Q: The target is a MATH domain-containing protein from Panagrolaimus.

Target sequence: MIKFRSHYYETSSISCEWEIDSYIFKTGKPTILSTTSTYIPNMKGVKWRLQAYPFGDGRENKNYFSIFLFIHSATPIHASFSVRIKENGYKRSVEHHEFDSNNKSLGWPQFISLKTLIKNDVSKNGKFTLVFEGKLRRAFRTLKVKNNAFV

Starting minibinder: SSLPSRKFLVEDNDRYRVEGESQGNSAALKVLDKKTGTEIKAVLYRSRSTGEMLLLREDSNKYVLLEIDQEGKTPEEVLKEYVSAIANFLMSQ

Folding the sequences together gives this model.
Amino acid sequence: MIKFRSHYYETSSISCEWEIDSYIFKTGKPTILSTTSTYIPNMKGVKWRLQAYPFGDGRENKNYFSIFLFIHSATPIHASFSVRIKENGYKRSVEHHEFDSNNKSLGWPQFISLKTLIKNDVSKNGKFTLVFEGKLRRAFRTLKVKNNAFV
Amino acid sequence: SSLPSRKFLVEDNDRYRVEGESQGNSAALKVLDKKTGTEIKAVLYRSRSTGEMLLLREDSNKYVLLEIDQEGKTPEEVLKEYVSAIANFLMSQ
């Protein structure tokens, strides 16, 4: 037997365009790139950022560009999101993930191979742009107030 | 690459077509309502924090708790087992 019970949630759309200097690939220097953390006005206490590893997150991913969404929240956040390379339209998506205090990040250790990223002249102008789009949902909690109006 | 994903057809009949995509602890689904021609996108997800099976419609401000008598089923298993109930629910609202 299956029953359906509906509940409301708060929703926020988040996005950014993140321009990355492709000269990082010519230096050969491993580095970690990050956006500044962004607060969400209608979700008090929630902030997010992107973090990238141009030469991969970990040794097994060294030939890949890695990228991750980080969400800091005391309560569970249900998210869908995508990252797209503006210049060629290459895109990966997550249909759903539950972030919480113990699961603060998700992304792609192997978002795109460096061979594909560099060979296809994605960064002809010395830079390329990541387009991030996400939808965050947080469960709405309703408090029931007892009526003691005669006092 | 870190989130294995697999697409599959769940059911195609005179009333609707349901396609699924399993991705870790979730199953994305698309329901084509053949009466109206509209396409409904949703995600079926088992919450790690509560163990509850949730149905989240893409363009809704609601989430839906699926009350199932059996524990331990994956979102893909629930979708395949209850496809008629889920599709009819989504097409009704």
């Amino acid at each position: 037997m299956i029953k359906f019970r509906s509940h409301y949630y708060e929703t926020s759309s988040i996005s950014c365009e993140w321009e990355i200097d492709s000269y990082i690939f010519k230096t050969g220097k491993p580095t970690i790139l990050s956006t500044t953390s962004t607060y969400i006005p209608n979700m008090k206490g929630v902030k997010w950022r992107l973090q990238a590893y141009p030469f991969g997150d970990g040794r097994e991913n060294k030939n890949y560009f890695s990228i991750f969404l980080f969400i800091h929240s005391a309560t569970p956040i249900h998210a869908s999101f995508s990252v797209r390379i503006k210049e060629n339209g290459y895109k990966r998506s997550v249909e759903h993930h539950e972030f919480d205090s113990n699961n603060k990040s998700l992304g792609w250790p192997q978002f795109i191979s460096l061979k594909t990223l560099i060979k296809n002249d994605v960064s002809k102008n010395g830079k390329f742009t990541l387009v991030f789009e996400g939808k965050l949902r947080r469960a709405f909690r309703t408090l029931k107030v007892k009526n003691n109006a005669f006092v | 690459s870190s989130l294995p994903s697999r697409k599959f057809l769940v059911e195609d009949n005179d009333r609707y077509r349901v396609e699924g995509e399993s991705q870790g602890n979730s199953a994305a689904l698309k329901v084509l309502d053949k009466k109206t021609g509209t396409e409904i996108k949703a995600v079926l997800y088992r919450s790690r924090s509560t163990g509850e099976m949730l149905l989240l419609r893409e363009d809704s401000n609601k989430y839906v708790l699926l009350e199932i008598d059996q524990e331990g089923k994956t979102p893909e298993e629930v979708l395949k087992e209850y496809v008629s109930a889920i599709a009819n629910f989504l097409m009704s609202q």

All structures and binding effects here are computed estimates, with nothing measured.

What does Leu3Ala do? Leu3, in a binder loop, rests against the target's Val94 and Leu106.

A: It is predicted to be neutral, so the starting design remains the current lead. Ala3 makes no lasting contact, and the binder's Ser60 loses a backbone hydrogen bond to target Tyr9. This hydrophobic contact seems dispensable.

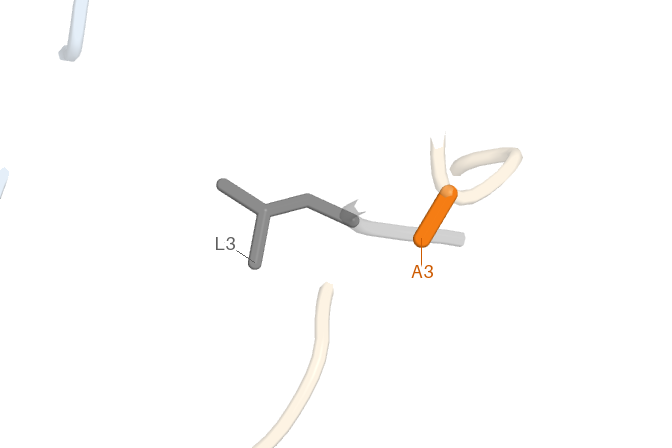
Leu3Ala, with the old binder superposed on the new pose and no target residue near enough to draw; close-ups show old side chains gray, new ones orange and target residues blue. Here and below, any dashes link polar atoms that lie close in one sampled model; some don't hold up in repeat predictions, and the text doesn't count them.

Q: What about Leu3Gln, Glu67Val, Ala85Asn and Phe89Tyr together? Binder loop residue Glu67 has a backbone hydrogen bond with target Lys3 and a salt bridge with Arg5. The helix residues Ala85 and Phe89 touch target Phe4.

A: The calculation finds little difference, and none is kept. Gln3 loses the leucine's contacts, while Val67 retains the backbone bond but gives up the salt bridge. Asn85 touches target Ile2 and Phe4, and Tyr89 adds a hydrogen bond to Ser6. Gains and losses may cancel.

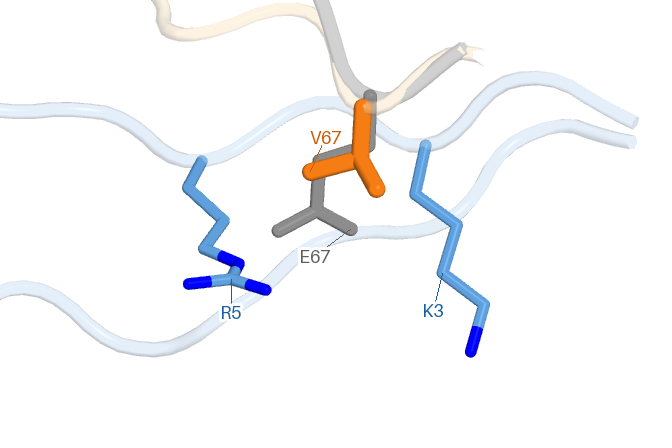
Glu67Val with target Lys3 and Arg5.

Q: And Leu56Arg? This binder strand residue only grazes target His78, His96 and Arg137.

A: That mutation is predicted to be beneficial and enters the current lead. Arg56 hydrogen-bonds to the backbone of target Glu95 and lies against Arg137, despite their like charges. Elsewhere, binder Arg48 gains a salt bridge with target Asp100 as several contacts shift. Arginine's length probably lets it reach a polar partner that leucine cannot use.

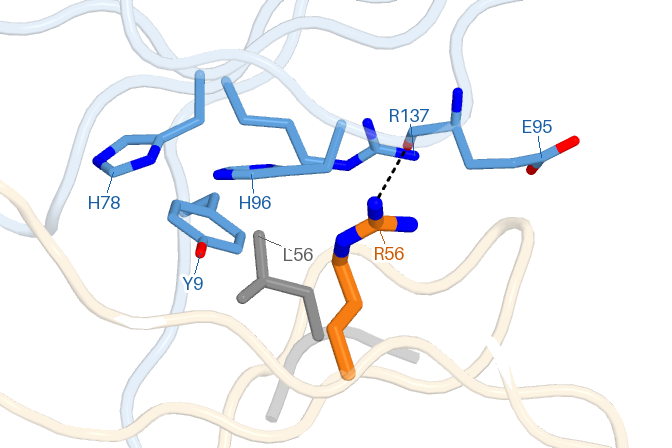
Leu56Arg with target Tyr9, His78, Glu95, His96 and Arg137.

Q: How does Arg46Tyr fare? Arg46, on another binder strand, makes only glancing contact with target Glu98.

A: It is disfavored by the calculation and dropped. The mutant cannot be placed reliably on the target. So faint a contact explains little, though a positive charge may be useful near Glu98.

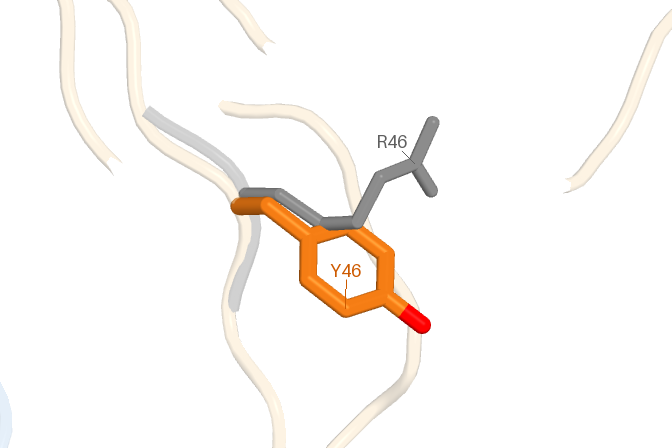
Arg46Tyr, with no target residue near enough to draw.

Q: Ile86, in the binder's helix, just brushes target Phe4. What happens with Ile86Ala?

A: The prediction is deleterious, so isoleucine stays. The binding arrangement becomes uncertain. Ile86 may matter mainly for seating the helix against the binder's own sheet, which alanine would do less well.

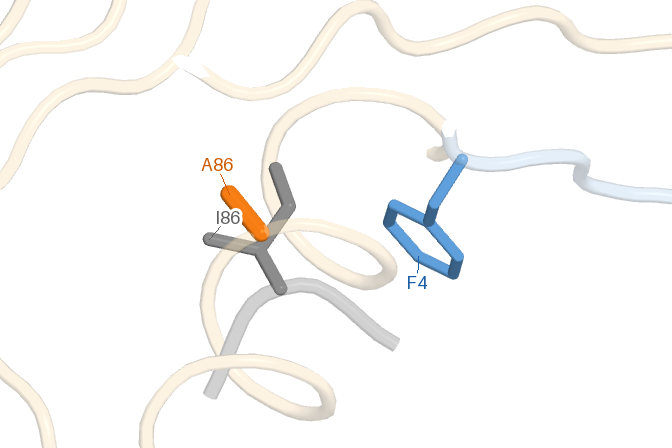
Ile86Ala with target Phe4.

Q: What about Leu65Glu? Leu65, on the binder's sixth strand, pairs its backbone with target Arg5 and leans on that residue.

A: The calculation favors it, and the current lead takes it up. Glu65 preserves the backbone pairing and adds a hydrogen bond to target His7. A carboxylate plausibly suits this polar, positively charged patch better than leucine does.

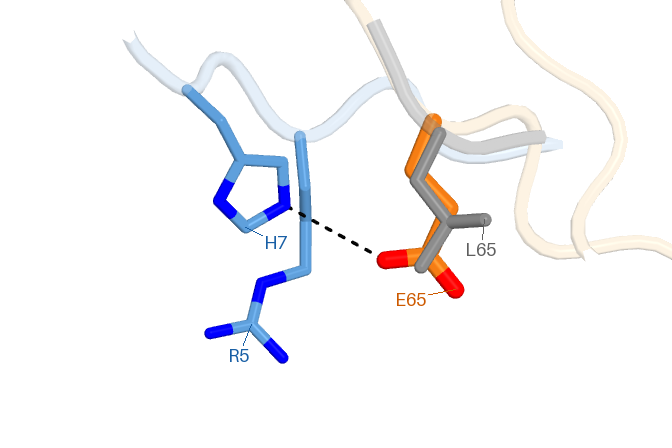
Leu65Glu with target Arg5 and His7.

Q: And Tyr63Leu, on the same strand? Tyr63 shares a backbone hydrogen bond with target His7 and lies across His7, Tyr8 and Tyr9.

A: This is predicted to be strongly deleterious and is discarded. No dependable complex emerges. Leucine can offer the same backbone bond, so the likely loss is the tyrosine side chain, with its broad ring and hydroxyl.

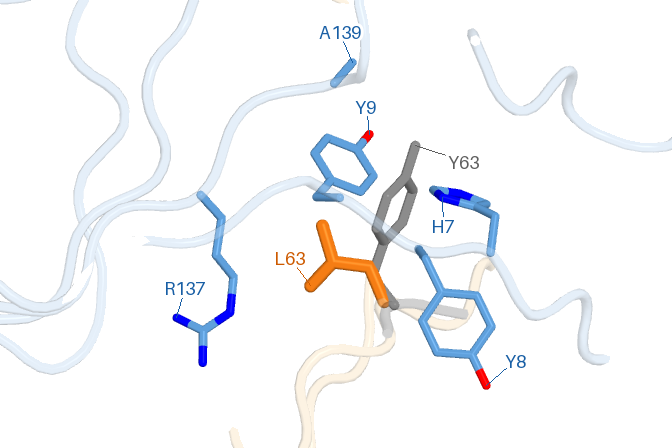
Tyr63Leu with target His7, Tyr8, Tyr9, Arg137 and Ala139.

Q: Next door, the binder's Val64 touches target Phe4. What does Val64Tyr do?

A: It is predicted to be beneficial and is carried forward. Tyr64 covers both Phe4 and Ser6 of the target, and the binder's Leu55 now meets Phe4 too. The larger side chain probably fills out the packing around that ring.

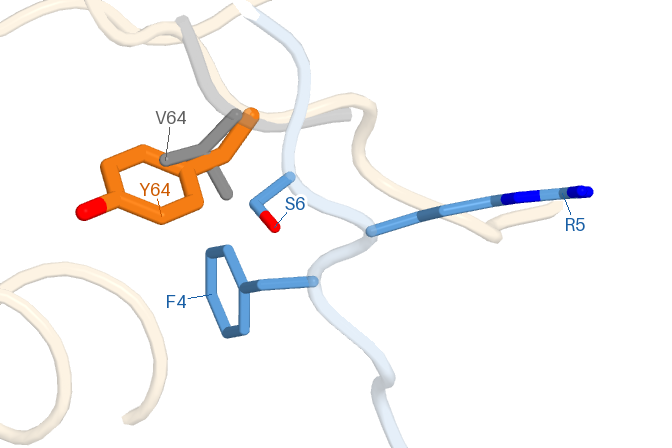
Val64Tyr with target Phe4, Arg5 and Ser6.

Q: What if Leu3Trp, Tyr45Leu, Glu67Asp and Ile86Tyr are combined? Binder strand residue Tyr45 hydrogen-bonds to target Tyr9 and touches His96. Leu3 still meets target Val94 and Leu106, Glu67 pairs with Lys3, and Ile86 skims Phe4.

A: The set is heavily disfavored, leaving the current lead unchanged. Its position on the target is unresolved. Losing Tyr45's hydrogen bond or crowding the helix at position 86 could contribute, but no mutation can be singled out.

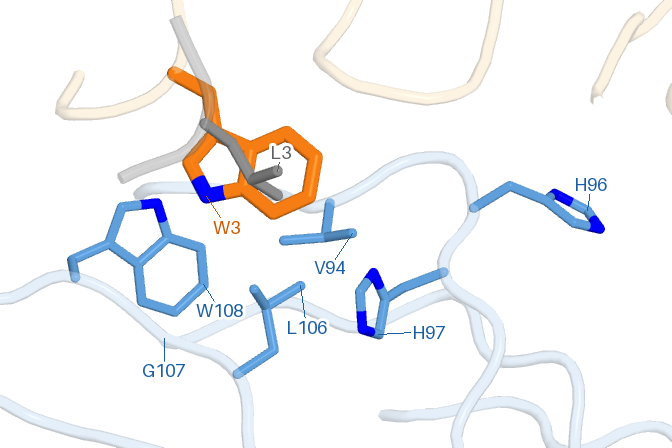
Leu3Trp with target Val94, His96, His97, Leu106, Gly107 and Trp108.

Q: How about Phe89His alone, where the binder's helix meets target Phe4?

A: The predicted effect is neutral, and it is not adopted here. His89 still touches Phe4, suggesting that a smaller, more polar ring serves about as well.

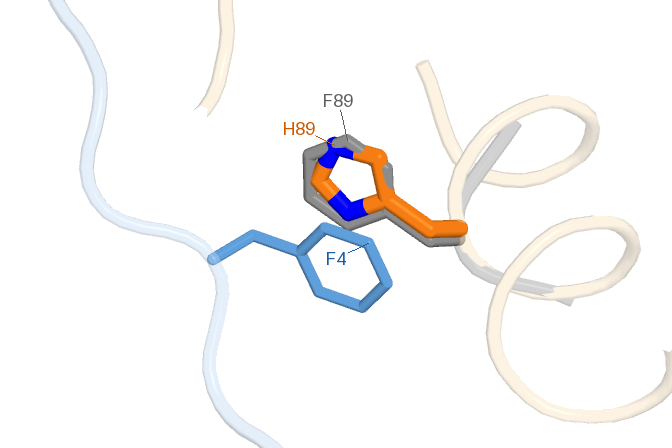
Phe89His with target Phe4.

Q: Leu55, on the binder's fifth strand, also lies against target Phe4. What comes of Leu55Ala?

A: The calculation strongly disfavors it, so leucine is retained. The mutant has no well-defined placement. Alanine probably leaves a gap beside Phe4, and may also loosen the binder's core.

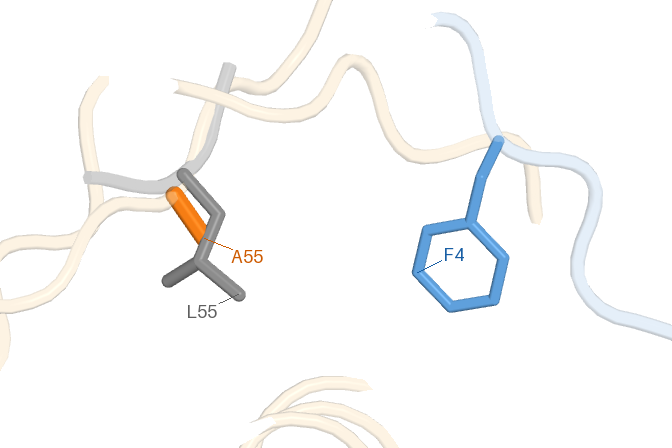
Leu55Ala with target Phe4.

Q: What about Leu3Tyr, Leu55Phe, Lys62Glu and Tyr63Phe? Lys62, on the binder's sixth strand, touches target Tyr8, and the other positions have the contacts already described.

A: Together they are predicted to be highly deleterious, and none is kept. Yet Tyr3, Phe55 and Phe63 preserve their predecessors' contacts, and Glu62 adds a hydrogen bond to target Ser6. Elsewhere, binder Tyr64 loses target Phe4, and binder Ser60 loses its bond to Arg137. Phe55 might displace Tyr64, but the contacts do not clearly explain so large a drop.

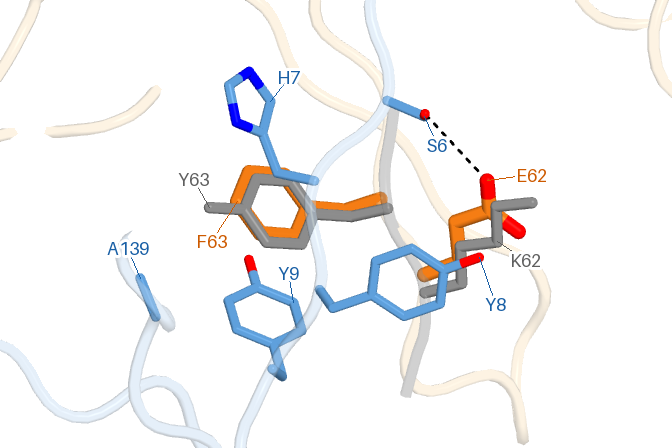
Tyr63Phe and Lys62Glu with target Ser6, His7, Tyr8, Tyr9 and Ala139.

Q: And Ser22Ala, Tyr45Lys, Arg46Pro and Glu65Leu, all on binder strands? Ser22 has no consistent partner, Tyr45 meets target Tyr9 and His96, Arg46 grazes Glu98, and Glu65 pairs with Arg5's backbone.

A: This mutant is sharply disfavored and set aside. The calculation cannot settle on a complex. Proline may disrupt the strand, and Glu65Leu undoes an earlier gain, though the individual effects cannot be separated.

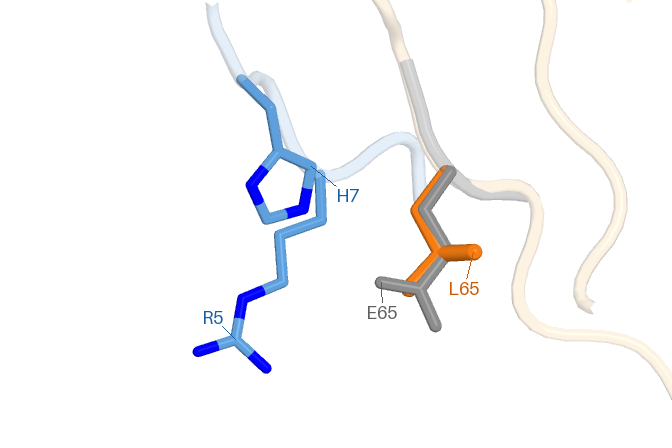
Glu65Leu with target Arg5 and His7, the mutant superposed on the earlier design's pose.

Q: What do Asn61Asp, Tyr82Asn, Ala85Glu and Phe89His do together? Binder loop residue Asn61 pairs its backbone with target Tyr9. In the helix, Tyr82 and Ala85 touch target Ile2, and Phe89 touches Phe4.

A: The combination is predicted to be beneficial and becomes the current lead. Asp61 keeps the pairing and adds a hydrogen bond to target Thr11. Glu85 touches Met1 and Ile2 and hydrogen-bonds to Ile2's backbone, while Asn82 and His89 maintain the old contacts. The added polar bonds may explain the gain, but only Phe89His has a result on its own, and that is neutral.

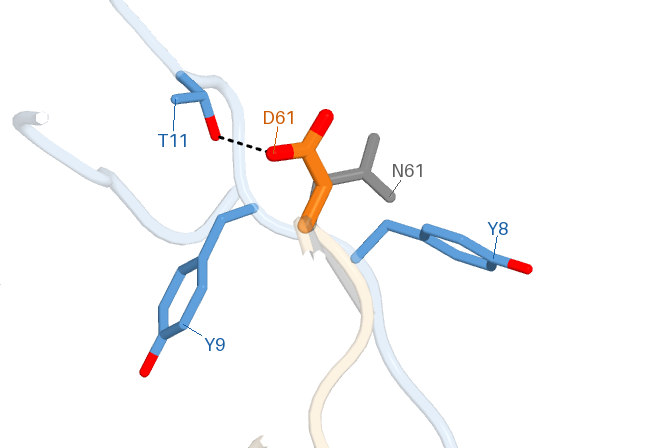
Asn61Asp with target Tyr8, Tyr9 and Thr11.

Q: What happens with Arg56Leu? The binder's Arg56 now lies against target Tyr9 and Arg137 and hydrogen-bonds to Glu95's backbone.

A: The reversal is predicted to be strongly deleterious, so arginine stays. Leu56 retains only Tyr9, and the binder's Ser49 loses its contact with target Pro76 and its backbone bond to Glu98. This supports the inference that Arg56 helps anchor that side of the interface.

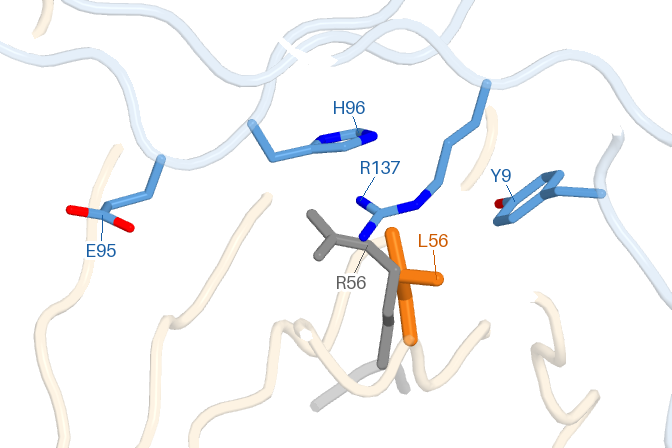
Arg56Leu with target Tyr9, Glu95, His96 and Arg137.

Q: What about Ser1Lys, Ser49Arg, Asp61Leu and His89Phe? The binder's Ser1 skims target Phe68 and the stretch from Ser105 to Pro109. Its loop residue Ser49 touches target Pro76 and hydrogen-bonds to Glu98, Asp61 bonds to Tyr9 and Thr11, and His89 meets Phe4.

A: The calculation weighs heavily against this set, and it is dropped. No trustworthy pose results. Lost side-chain hydrogen bonds at positions 49 and 61 are plausible causes, although neither mutation is isolated.

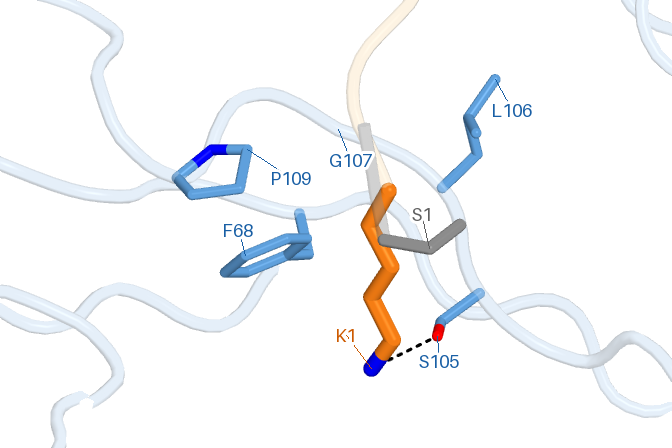
Ser1Lys with target Phe68, Ser105, Leu106, Gly107 and Pro109.

Q: Which design comes out best overall?

A: The current lead, carrying Leu56Arg, Asn61Asp, Val64Tyr, Leu65Glu, Tyr82Asn, Ala85Glu and Phe89His. It is predicted to be far better than the start, with a confidently modelled interface.

Final sequence: SSLPSRKFLVEDNDRYRVEGESQGNSAALKVLDKKTGTEIKAVLYRSRSTGEMLLRREDSDKYYELEIDQEGKTPEEVLKENVSEIANHLMSQ

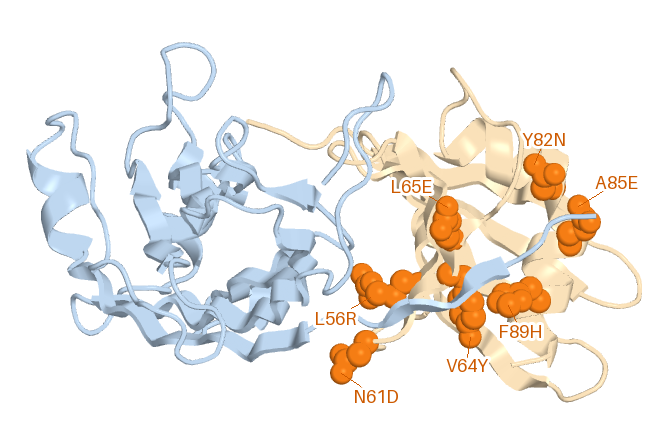
The final complex, with the target pale blue, the binder pale orange and side chains that differ from the start as orange spheres.

Q: What does this target want from a binder?

A: The predictions favor backbone pairing between binder residues 61 to 67 and the target's stretch from Lys3 to Tyr9. Along it, they favor tyrosine at binder position 63, across target His7 to Tyr9, and at 64, against Phe4. Glutamate suits 65, forming salt bridges with target Arg5 and Lys144 in the final model. Binder Leu55 and Ile86 appear to support the packing near Phe4.

On the other side, they favor arginine at binder position 56, reaching target Glu95's backbone. Binder Arg48 and Ser49 hold target Glu98, and binder Tyr45 meets Tyr9 and His96, though none of these is tested alone. Asp61 and Glu85 add hydrogen bonds but are favored only as part of a group.

Binder position 3 tolerates alanine, and 89 accepts histidine. The predictions argue against alanine at 55 or 86, leucine at 56, 63 or 65, and tyrosine in place of Arg46.